Tuning a nanobody against a putative nucleotidyl transferase

The target, a putative nucleotidyl transferase from the Stenosarchaea group: MEQITDKKVKDWIDRFLAVIKEKYSPEKVLLFESRARGDNLIDSDVDLIIMSEKFEGINWLKRIRDVAVYWEGLVPLEPICYTPAEFEEKRR

The starting nanobody: QVQLVESGGGLVQPGGRLRLSCAASGFTSRIVIMQWYRQSPGTERELVAAIHIRRGPLDYGDSVKGRFTISRDNAKTTVYLEMNSLKPEDTATYYCSAFRSTTDYWGRGTQVTVSS

In silico complex, binder last:
Amino acid sequence: MEQITDKKVKDWIDRFLAVIKEKYSPEKVLLFESRARGDNLIDSDVDLIIMSEKFEGINWLKRIRDVAVYWEGLVPLEPICYTPAEFEEKRR
Amino acid sequence: QVQLVESGGGLVQPGGRLRLSCAASGFTSRIVIMQWYRQSPGTERELVAAIHIRRGPLDYGDSVKGRFTISRDNAKTTVYLEMNSLKPEDTATYYCSAFRSTTDYWGRGTQVTVSS
């Protein structure tokens, strides 16, 4: 049985982001929720915002499902996928 | 493990209303997306409605837009499908589904029959 460690979680994120960079050329990727604050549990969800123009015209559910196929981690991934324009709308 | 239990199906006349419920139990705090799918004999399963539990975005199949409404009770991890103006073509087994990270979980389904 493989134990979850901070190093393994980082490795899973790095591997995921390498694929995301190749496939989506994101303008920005942000970590949020407990892992961004540093008060996370070792097995807490990985919460990411992925911003890419390549999401334009793609339904929100399909975006999440499409990126999730590249996740290899044993902790849950929770992505939110915006175009940069959509993200700026949310921030205002 | 997540368990999903659908209820509220039945026989109804065209133009009628039904409300389906999906109660989630088990490791429900990790559920991200709840969905309703339906399937008639000889057809592919099709998306009816979806909701992102924490963030709120909704999606509907084209054939049900304006007639069906998905909603949630986050405190109890229950989602609902309000079905109005029901038509014979809405006859199907309706399945609740939960999506978490990379895994789909499915209920056993509830039958909805719309017939005069």
């Amino acid at each position: 049985m493989e134990q979850i460690t901070d190093k393994k979680v980082k490795d899973w994120i790095d591997r995921f982001l390498a694929v995301i960079k190749e496939k989506y050329s994101p303008e920005k990727v942000l970590l949020f929720e407990s892992r961004a604050r540093g008060d996370n549990l070792i097995d807490s969800d990985v919460d990411l915002i992925i911003m890419s123009e390549k999401f334009e015209g793609i339904n929100w559910l399909k975006r999440i499902r499409d990126v999730a196929v590249y996740w290899e981690g044993l902790v849950p991934l929770e992505p939110i996928c915006y175009t940069p324009a959509e993200f700026e709308e949310k921030r205002r | 493990q997540v368990q999903l239990v659908e209820s509220g199906g039945g026989l109804v006349q065209p133009g009628g209303r039904l409300r389906l419920s999906c109660a989630a139990s088990g490791f429900t705090s990790r559920i991200v997306i709840m969905q309703w799918y339906r399937q008639s004999p000889g057809t592919e399963r099709e998306l009816v409605a979806a909701i992102h539990i924490r963030r709120g975005p909704l999606d509907y199949g084209d054939s049900v837009k304006g007639r069906f409404t998905i909603s949630r009770d986050n405190a109890k991890t229950t989602v609902y499908l309000e079905m109005n103006s029901l038509k014979p073509e809405d006859t199907a087994t309706y399945y609740c589904s939960a999506f978490r990270s990379t895994t789909d979980y499915w209920g056993r389904g509830t039958q909805v029959t719309v017939s005069s």

The target site combines a helical patch (Trp60, Leu61, Ile64, Arg65, Ala68), strands carrying acidic Asp45, Asp47 and Glu78 alongside Leu77, Ile80 and Tyr82, and loop residues Asn59, Trp71 and Pro76. Numbering runs sequentially along each chain, without an antibody scheme. Every structure and binding outcome here comes from prediction, not measurement.

Each step makes substitutions in the working design, the best nanobody so far, and is compared with it.

Problem: What happens on changing histidine 52 to tyrosine, arginine 100 to glutamate and serine 101 to leucine?

Solution: The variant is a much poorer predicted binder, with no reliable pose. His52 in CDR2 lay against target Trp60, while in CDR3 Arg100 paired with target Asp45 and Ser101 hydrogen-bonded to the target's Leu77 backbone. Charge reversal and the lost hydroxyl are both plausible causes.

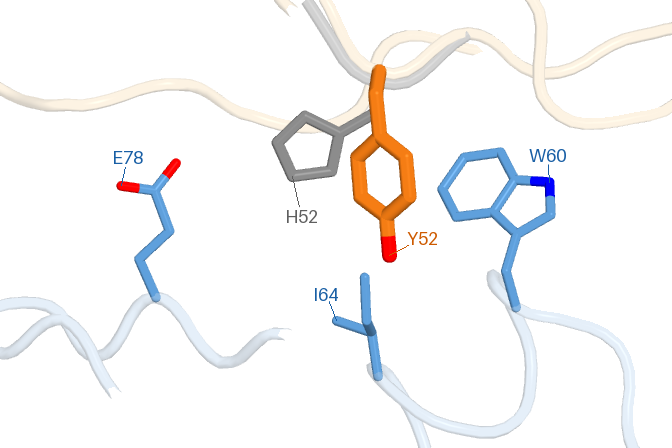
Histidine 52 to tyrosine, overlaid on the earlier pose, with the old side chain gray, the new one orange and target Trp60, Ile64 and Glu78 blue. Here and below, any dashes link polar atoms that lie close in one sampled model; the description keeps to bonds found in a majority of the models.

Problem: What about isoleucine 51 to methionine, phenylalanine 99 to isoleucine and serine 101 to tryptophan?

Solution: The predicted effect is strongly negative, and the binding mode becomes uncertain. Ile51 only grazed target Trp60, but Phe99 in CDR3 covered target Arg65 and Ala68. Isoleucine lacks its flat ring, and tryptophan may crowd Ser101's spot beside target Pro76.

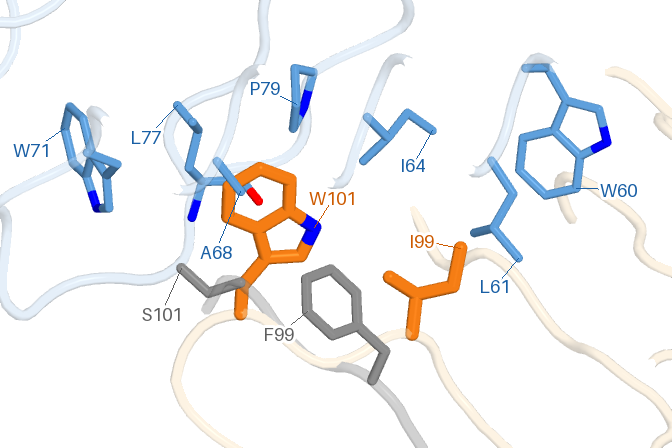
Serine 101 to tryptophan and phenylalanine 99 to isoleucine, with target Ile64, Ala68, Trp71 and Leu77.

Problem: How do leucine 58 to arginine, serine 101 to threonine and aspartate 104 to leucine fare?

Solution: They are expected to reduce affinity, and no dependable pose emerges. Leu58 bonded to target Trp60 through backbone, and threonine keeps Ser101's hydroxyl. Suspicion therefore falls on Leu104, which cannot replace aspartate's salt bridge to target Arg65.

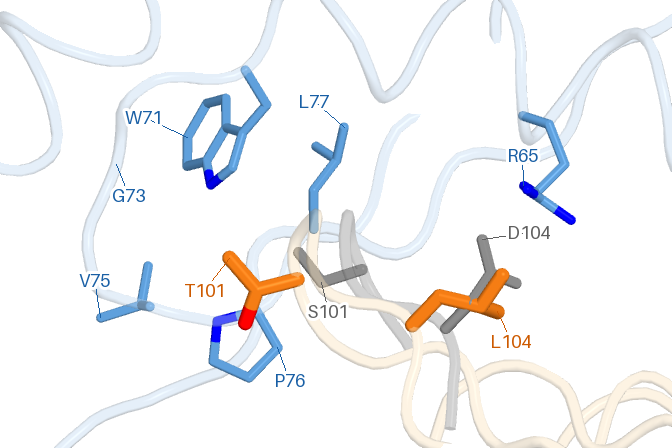
Serine 101 to threonine and aspartate 104 to leucine, with target Arg65, Pro76 and Leu77.

Problem: What follows from isoleucine 51 to methionine with arginine 54 to lysine?

Solution: Predicted affinity falls sharply, and the nanobody cannot be placed with confidence. Arg54 in CDR2 bridged target Asp47 and Glu78. Lysine keeps the charge but lacks arginine's broad hydrogen-bonding head, though Met51 could also be responsible.

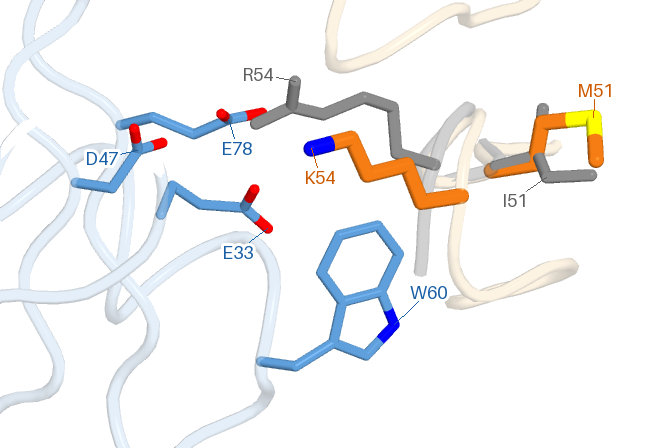
Arginine 54 to lysine and isoleucine 51 to methionine, overlaid on the earlier pose, with target Asp47, Trp60 and Glu78.

Problem: How does CDR2 take alanine 50 to isoleucine, arginine 55 to isoleucine and proline 57 to methionine?

Solution: This is a far poorer predicted binder, without a settled pose. Arg55 touched target Phe32 and Ile80 and paired with Glu33. Ala50 and Pro57 bordered target Trp60, where larger side chains may not fit.

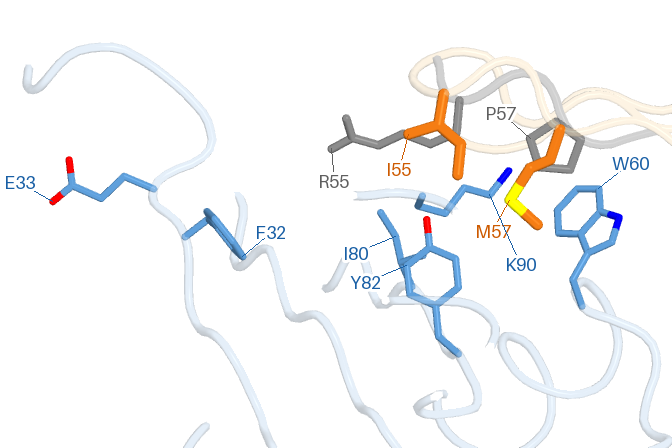
Arginine 55 to isoleucine and proline 57 to methionine, with target Glu33, Trp60 and Ile80.

Problem: What comes of arginine 30 to lysine and arginine 54 to glutamine?

Solution: Predicted binding is about unchanged, so the working design stays. Gln54 gives up the salt bridges to target Asp47 and Glu78. In CDR1, where Arg30 only brushed target Asp45, Lys30 now pairs with Asp45 and Glu78, perhaps compensating.

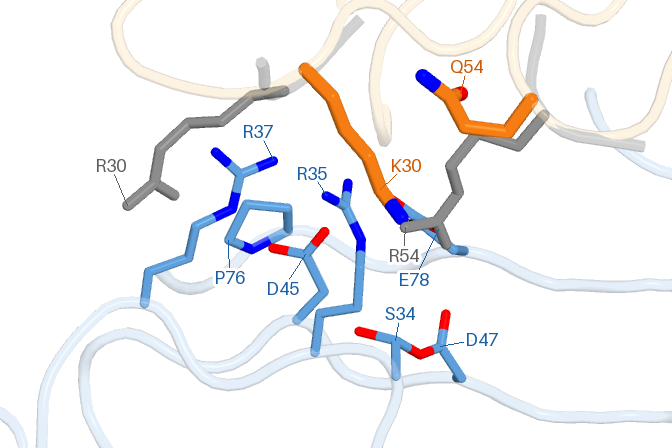
Arginine 30 to lysine and arginine 54 to glutamine, with target Asp45, Asp47 and Glu78.

Problem: What do valine 32 to isoleucine and threonine 102 to asparagine do?

Solution: The predicted effect is neutral, and neither is kept. Position 32 stays against target Glu78. Asn102 retains contact with target Ala68 and trades threonine's packing against Trp71 for a bond to its backbone. Elsewhere, the nanobody's Gln35 loses its hydrogen bond to target Arg65, possibly offsetting any gain.

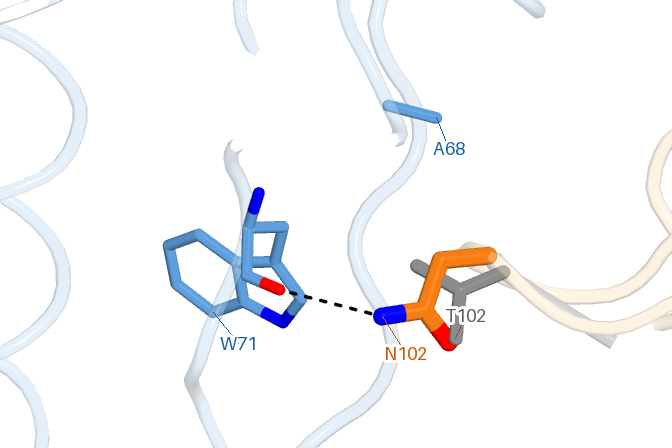
Threonine 102 to asparagine, with target Ala68 and Trp71.

Problem: And leucine 58 to lysine, serine 101 to threonine and threonine 102 to serine?

Solution: Expected affinity hardly moves, and the variant is set aside. Lys58 preserves the backbone bond to target Trp60, and Thr101 still bonds to the target's Leu77 backbone. The smaller Ser102 leaves target Trp71 and only skims Ala68, at no evident overall cost.

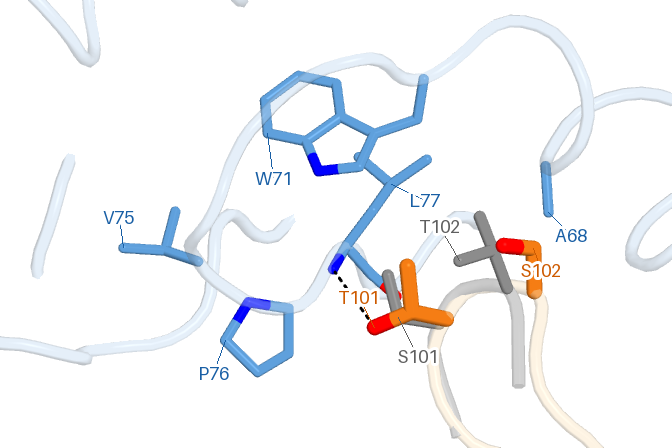
Serine 101 to threonine and threonine 102 to serine, with target Ala68, Trp71 and Leu77.

Problem: What is the effect of aspartate 59 to alanine and phenylalanine 99 to histidine?

Solution: The pair is expected to reduce affinity. The nanobody's Ala59 still touches target Trp60 but cannot hydrogen-bond to target Asn59. His99 bonds to target Arg65 in place of phenylalanine's packing against Arg65 and Ala68, which may be a poor exchange.

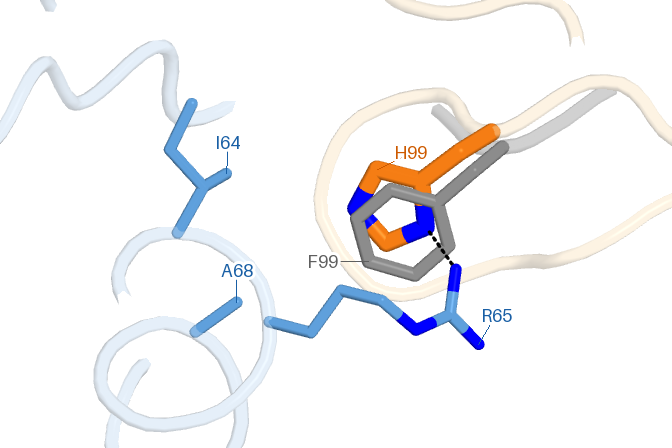
Phenylalanine 99 to histidine, with target Ile64, Arg65 and Ala68.

Problem: Where do arginine 30 to glutamate and serine 101 to tyrosine lead?

Solution: The result is a much poorer predicted binder with an unresolved pose. Glu30 brings negative charge near target Asp45, and Tyr101 puts a ring where serine nestled against target Pro76 and Leu77. Repulsion or crowding could explain it.

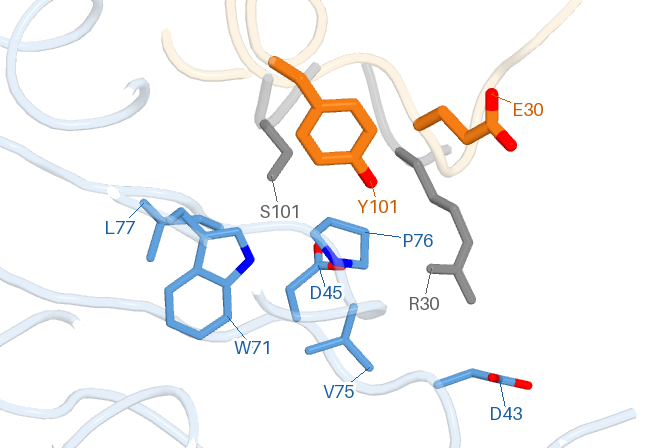
Serine 101 to tyrosine and arginine 30 to glutamate, with target Asp45, Pro76 and Leu77.

Problem: What about alanine 50 to glycine, arginine 54 to serine and phenylalanine 99 to tyrosine?

Solution: A large loss of affinity is predicted, with no trustworthy pose. Glycine removes light contact with target Trp60 and Leu61, serine cannot form Arg54's salt bridges, and tyrosine adds a hydroxyl near target Arg65 and Ala68. Their shares cannot be separated.

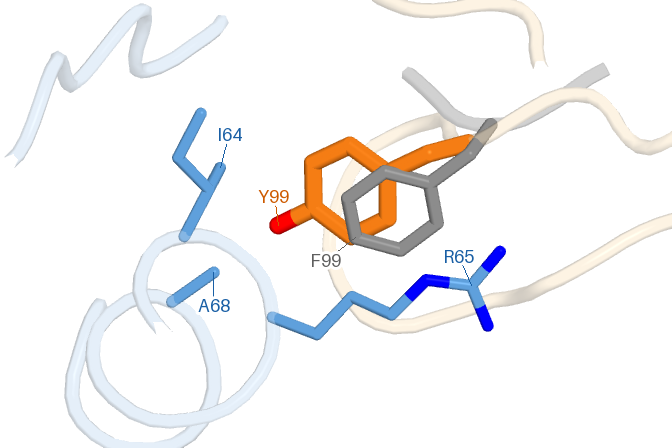
Phenylalanine 99 to tyrosine, with target Ile64, Arg65 and Ala68.

Problem: How do arginine 30 to lysine, serine 101 to methionine and threonine 102 to valine perform?

Solution: The predicted effect is strongly negative, and the pose is again unclear. Lys30 was tolerated earlier, which points toward CDR3. There, both substitutions remove hydroxyls beside target Trp71 and Leu77, and methionine adds length.

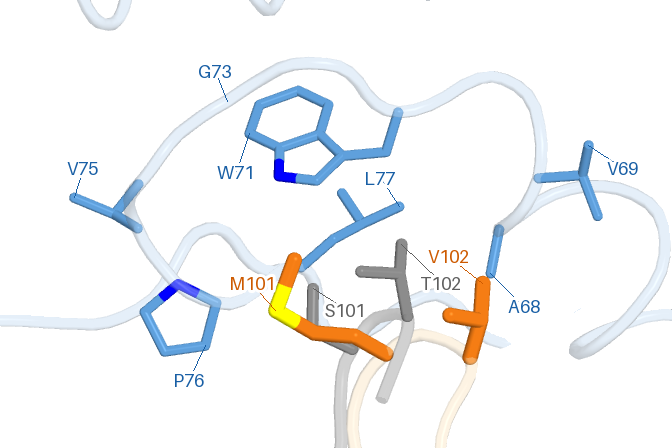
Serine 101 to methionine and threonine 102 to valine, with target Ala68, Trp71 and Leu77.

Problem: What happens with proline 57 to asparagine and serine 101 to threonine?

Solution: This is a better predicted binder and becomes the working design. Asn57 keeps contact with target Trp60, while Thr101 rests against target Leu77 in place of serine's backbone bond and Pro76 contact. The nanobody's Arg54 fits closer to target Glu78, and its Arg55 bonds to target Tyr82, though near positive Lys90. Removing proline may let CDR2 settle differently, but neither substitution is tested alone.

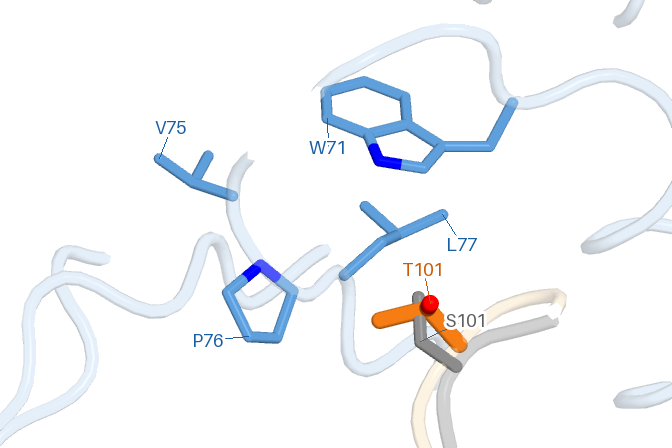
Serine 101 to threonine, with target Trp71, Pro76 and Leu77.

Problem: What do leucine 58 to phenylalanine and phenylalanine 99 to tyrosine bring?

Solution: They are expected to reduce affinity greatly. Phe58 keeps the backbone bond to target Trp60, but Tyr99 holds target Arg65 without Ala68. The nanobody also loses Arg55's bond to target Tyr82 and Asp59's contact with target Trp60, suggesting a wider shift.

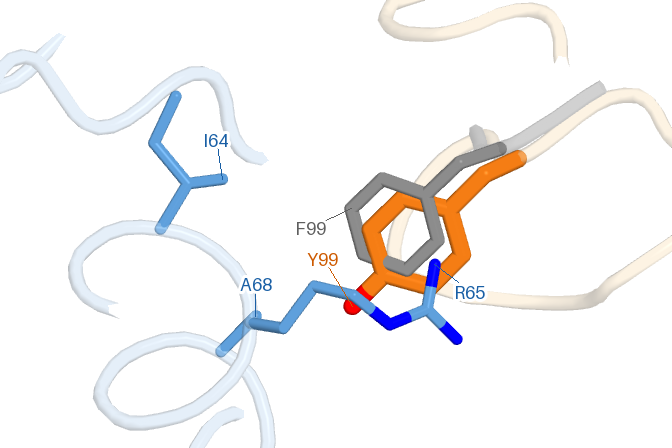
Phenylalanine 99 to tyrosine, with target Ile64, Arg65 and Ala68.

Problem: What follows from arginine 30 to histidine, isoleucine 33 to valine and threonine 102 to asparagine?

Solution: The predicted effect is positive, and all three carry forward. Asn102 firms up a faint contact with target Ala68 and bonds to the target's Trp71 backbone. However, Val33 keeps target Trp60 and Leu61 but loses Ile64, and His30 surrenders the salt bridges Arg30 had by now formed with target Asp45, Asp47 and Glu78. The contacts do not fully explain the gain.

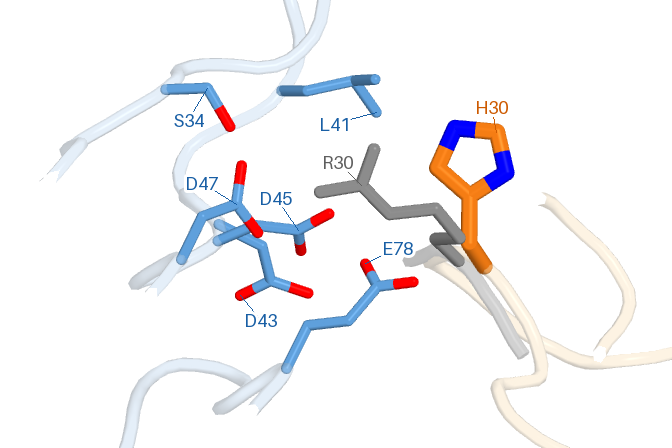
Arginine 30 to histidine, with target Asp45, Asp47 and Glu78.

Problem: How do histidine 52 to serine, arginine 54 to lysine and leucine 58 to phenylalanine fare?

Solution: Predicted affinity drops steeply. Ser52 and Phe58 maintain contact with target Trp60, but Lys54 pairs only with target Glu78, losing Asp47. The nanobody's Arg55 also releases target Tyr82, and its Thr101 leaves target Trp71. Both Lys54 and Phe58 appeared in earlier setbacks, so either could contribute.

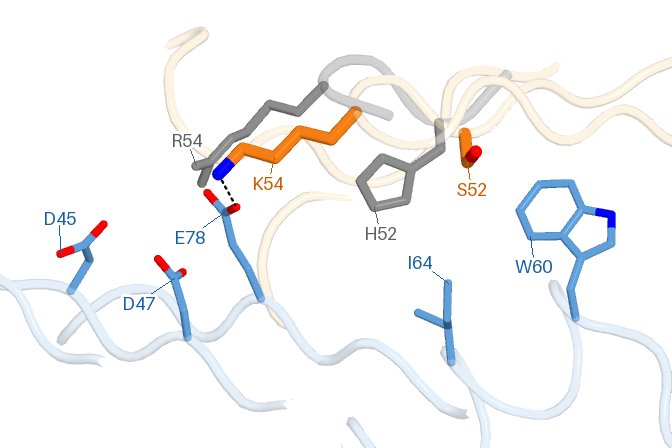
Arginine 54 to lysine and histidine 52 to serine, with target Asp47, Trp60 and Glu78.

Problem: What comes of arginine 55 to leucine and arginine 100 to isoleucine?

Solution: The pair is expected to enhance affinity and joins the working design. Leu55 keeps contact with hydrophobic target Ile80 and gives up the Tyr82 bond, but removes a positive charge near target Lys90, plausibly easing repulsion. Arg100 had only grazed target Pro76 by this stage, and Ile100 makes no lasting contact.

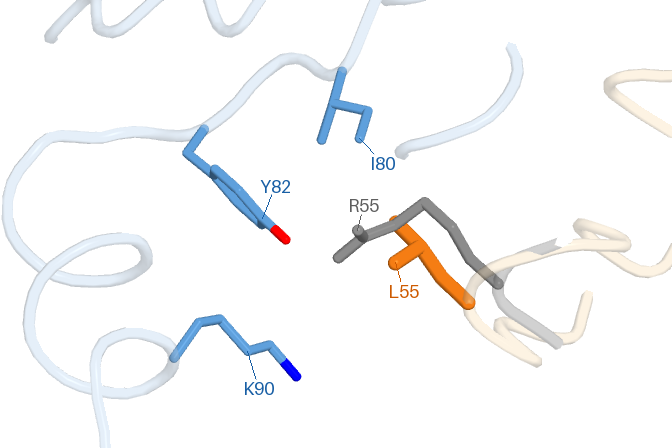
Arginine 55 to leucine, with target Ile80, Tyr82 and Lys90.

Problem: What about valine 32 to isoleucine and methionine 34 to arginine?

Solution: Predicted binding stays about level, and neither is adopted. The larger Ile32 reaches target Ile64 as well as Glu78, without clear benefit. Position 34 makes no consistent target contact with either side chain.

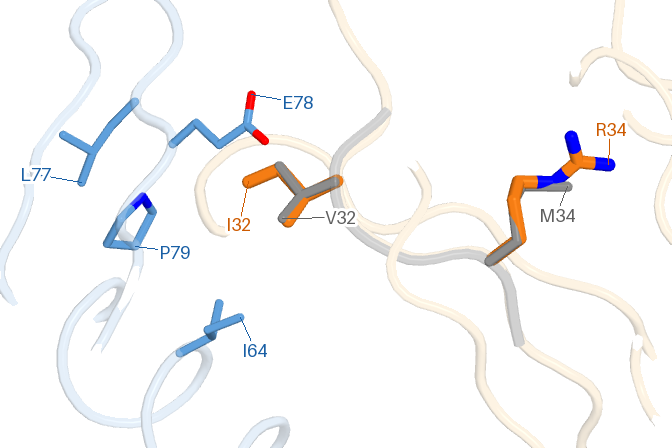
Valine 32 to isoleucine and methionine 34 to arginine, with target Ile64 and Glu78.

Problem: What is the effect of glutamine 35 to valine and asparagine 102 to aspartate?

Solution: The variant is a poorer predicted binder. Val35 cannot hydrogen-bond to target Arg65. Asp102 still touches target Ala68 but loses the Trp71 backbone bond, probably because it lacks asparagine's donor group.

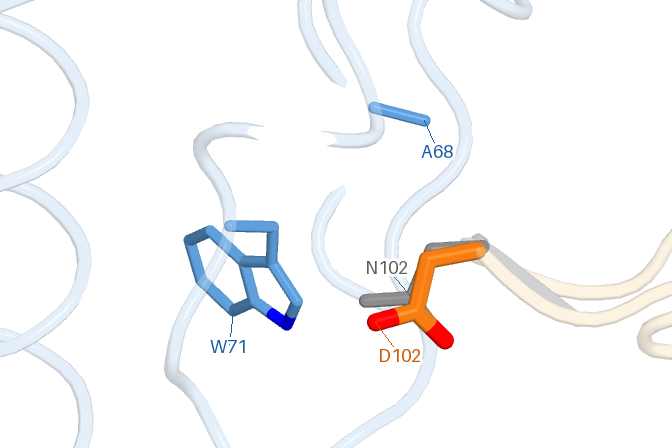
Asparagine 102 to aspartate, with target Ala68 and Trp71.

The best design overall carries His30, Val33, Leu55, Asn57, Ile100, Thr101 and Asn102. It is a far better predicted binder than the start, with moderate confidence in its modelled interface.

Its sequence: QVQLVESGGGLVQPGGRLRLSCAASGFTSHIVVMQWYRQSPGTERELVAAIHIRLGNLDYGDSVKGRFTISRDNAKTTVYLEMNSLKPEDTATYYCSAFITNTDYWGRGTQVTVSS

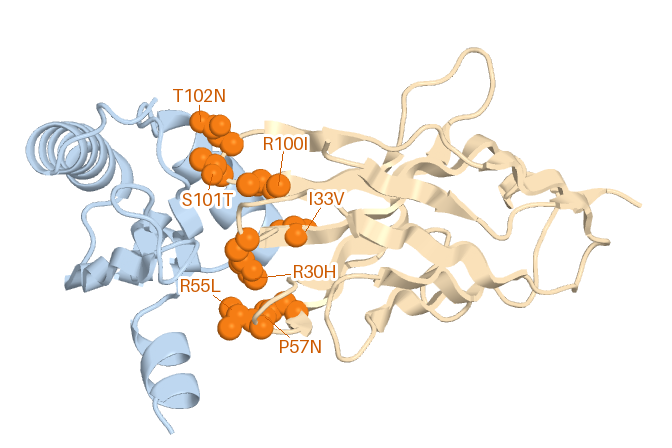
The whole final complex, with the target pale blue, the nanobody pale orange and side chains differing from the start as orange spheres.

The predictions favor a nanobody that surrounds target Trp60 with Val33, His52 and residues 57 to 59, including a backbone bond from Leu58. They favor Phe99 over target Ile64, Arg65 and Ala68, with Gln35 and Asp104 as polar partners for Arg65. Arg54 supplies a positive charge for target Glu78, while uncharged Leu55 suits target Ile80. In CDR3, small, hydroxyl-bearing Thr101 and the amide of Asn102 bond to the target backbone at Leu77 and Trp71, respectively.

Because substitutions came in groups, the cautions are inferences. The predictions disfavor bulky side chains at nanobody position 101, replacing Phe99, removing Arg65's polar partners, adding negative charge near target Asp45, and replacing Arg54 unless another positive residue takes over at the acidic patch.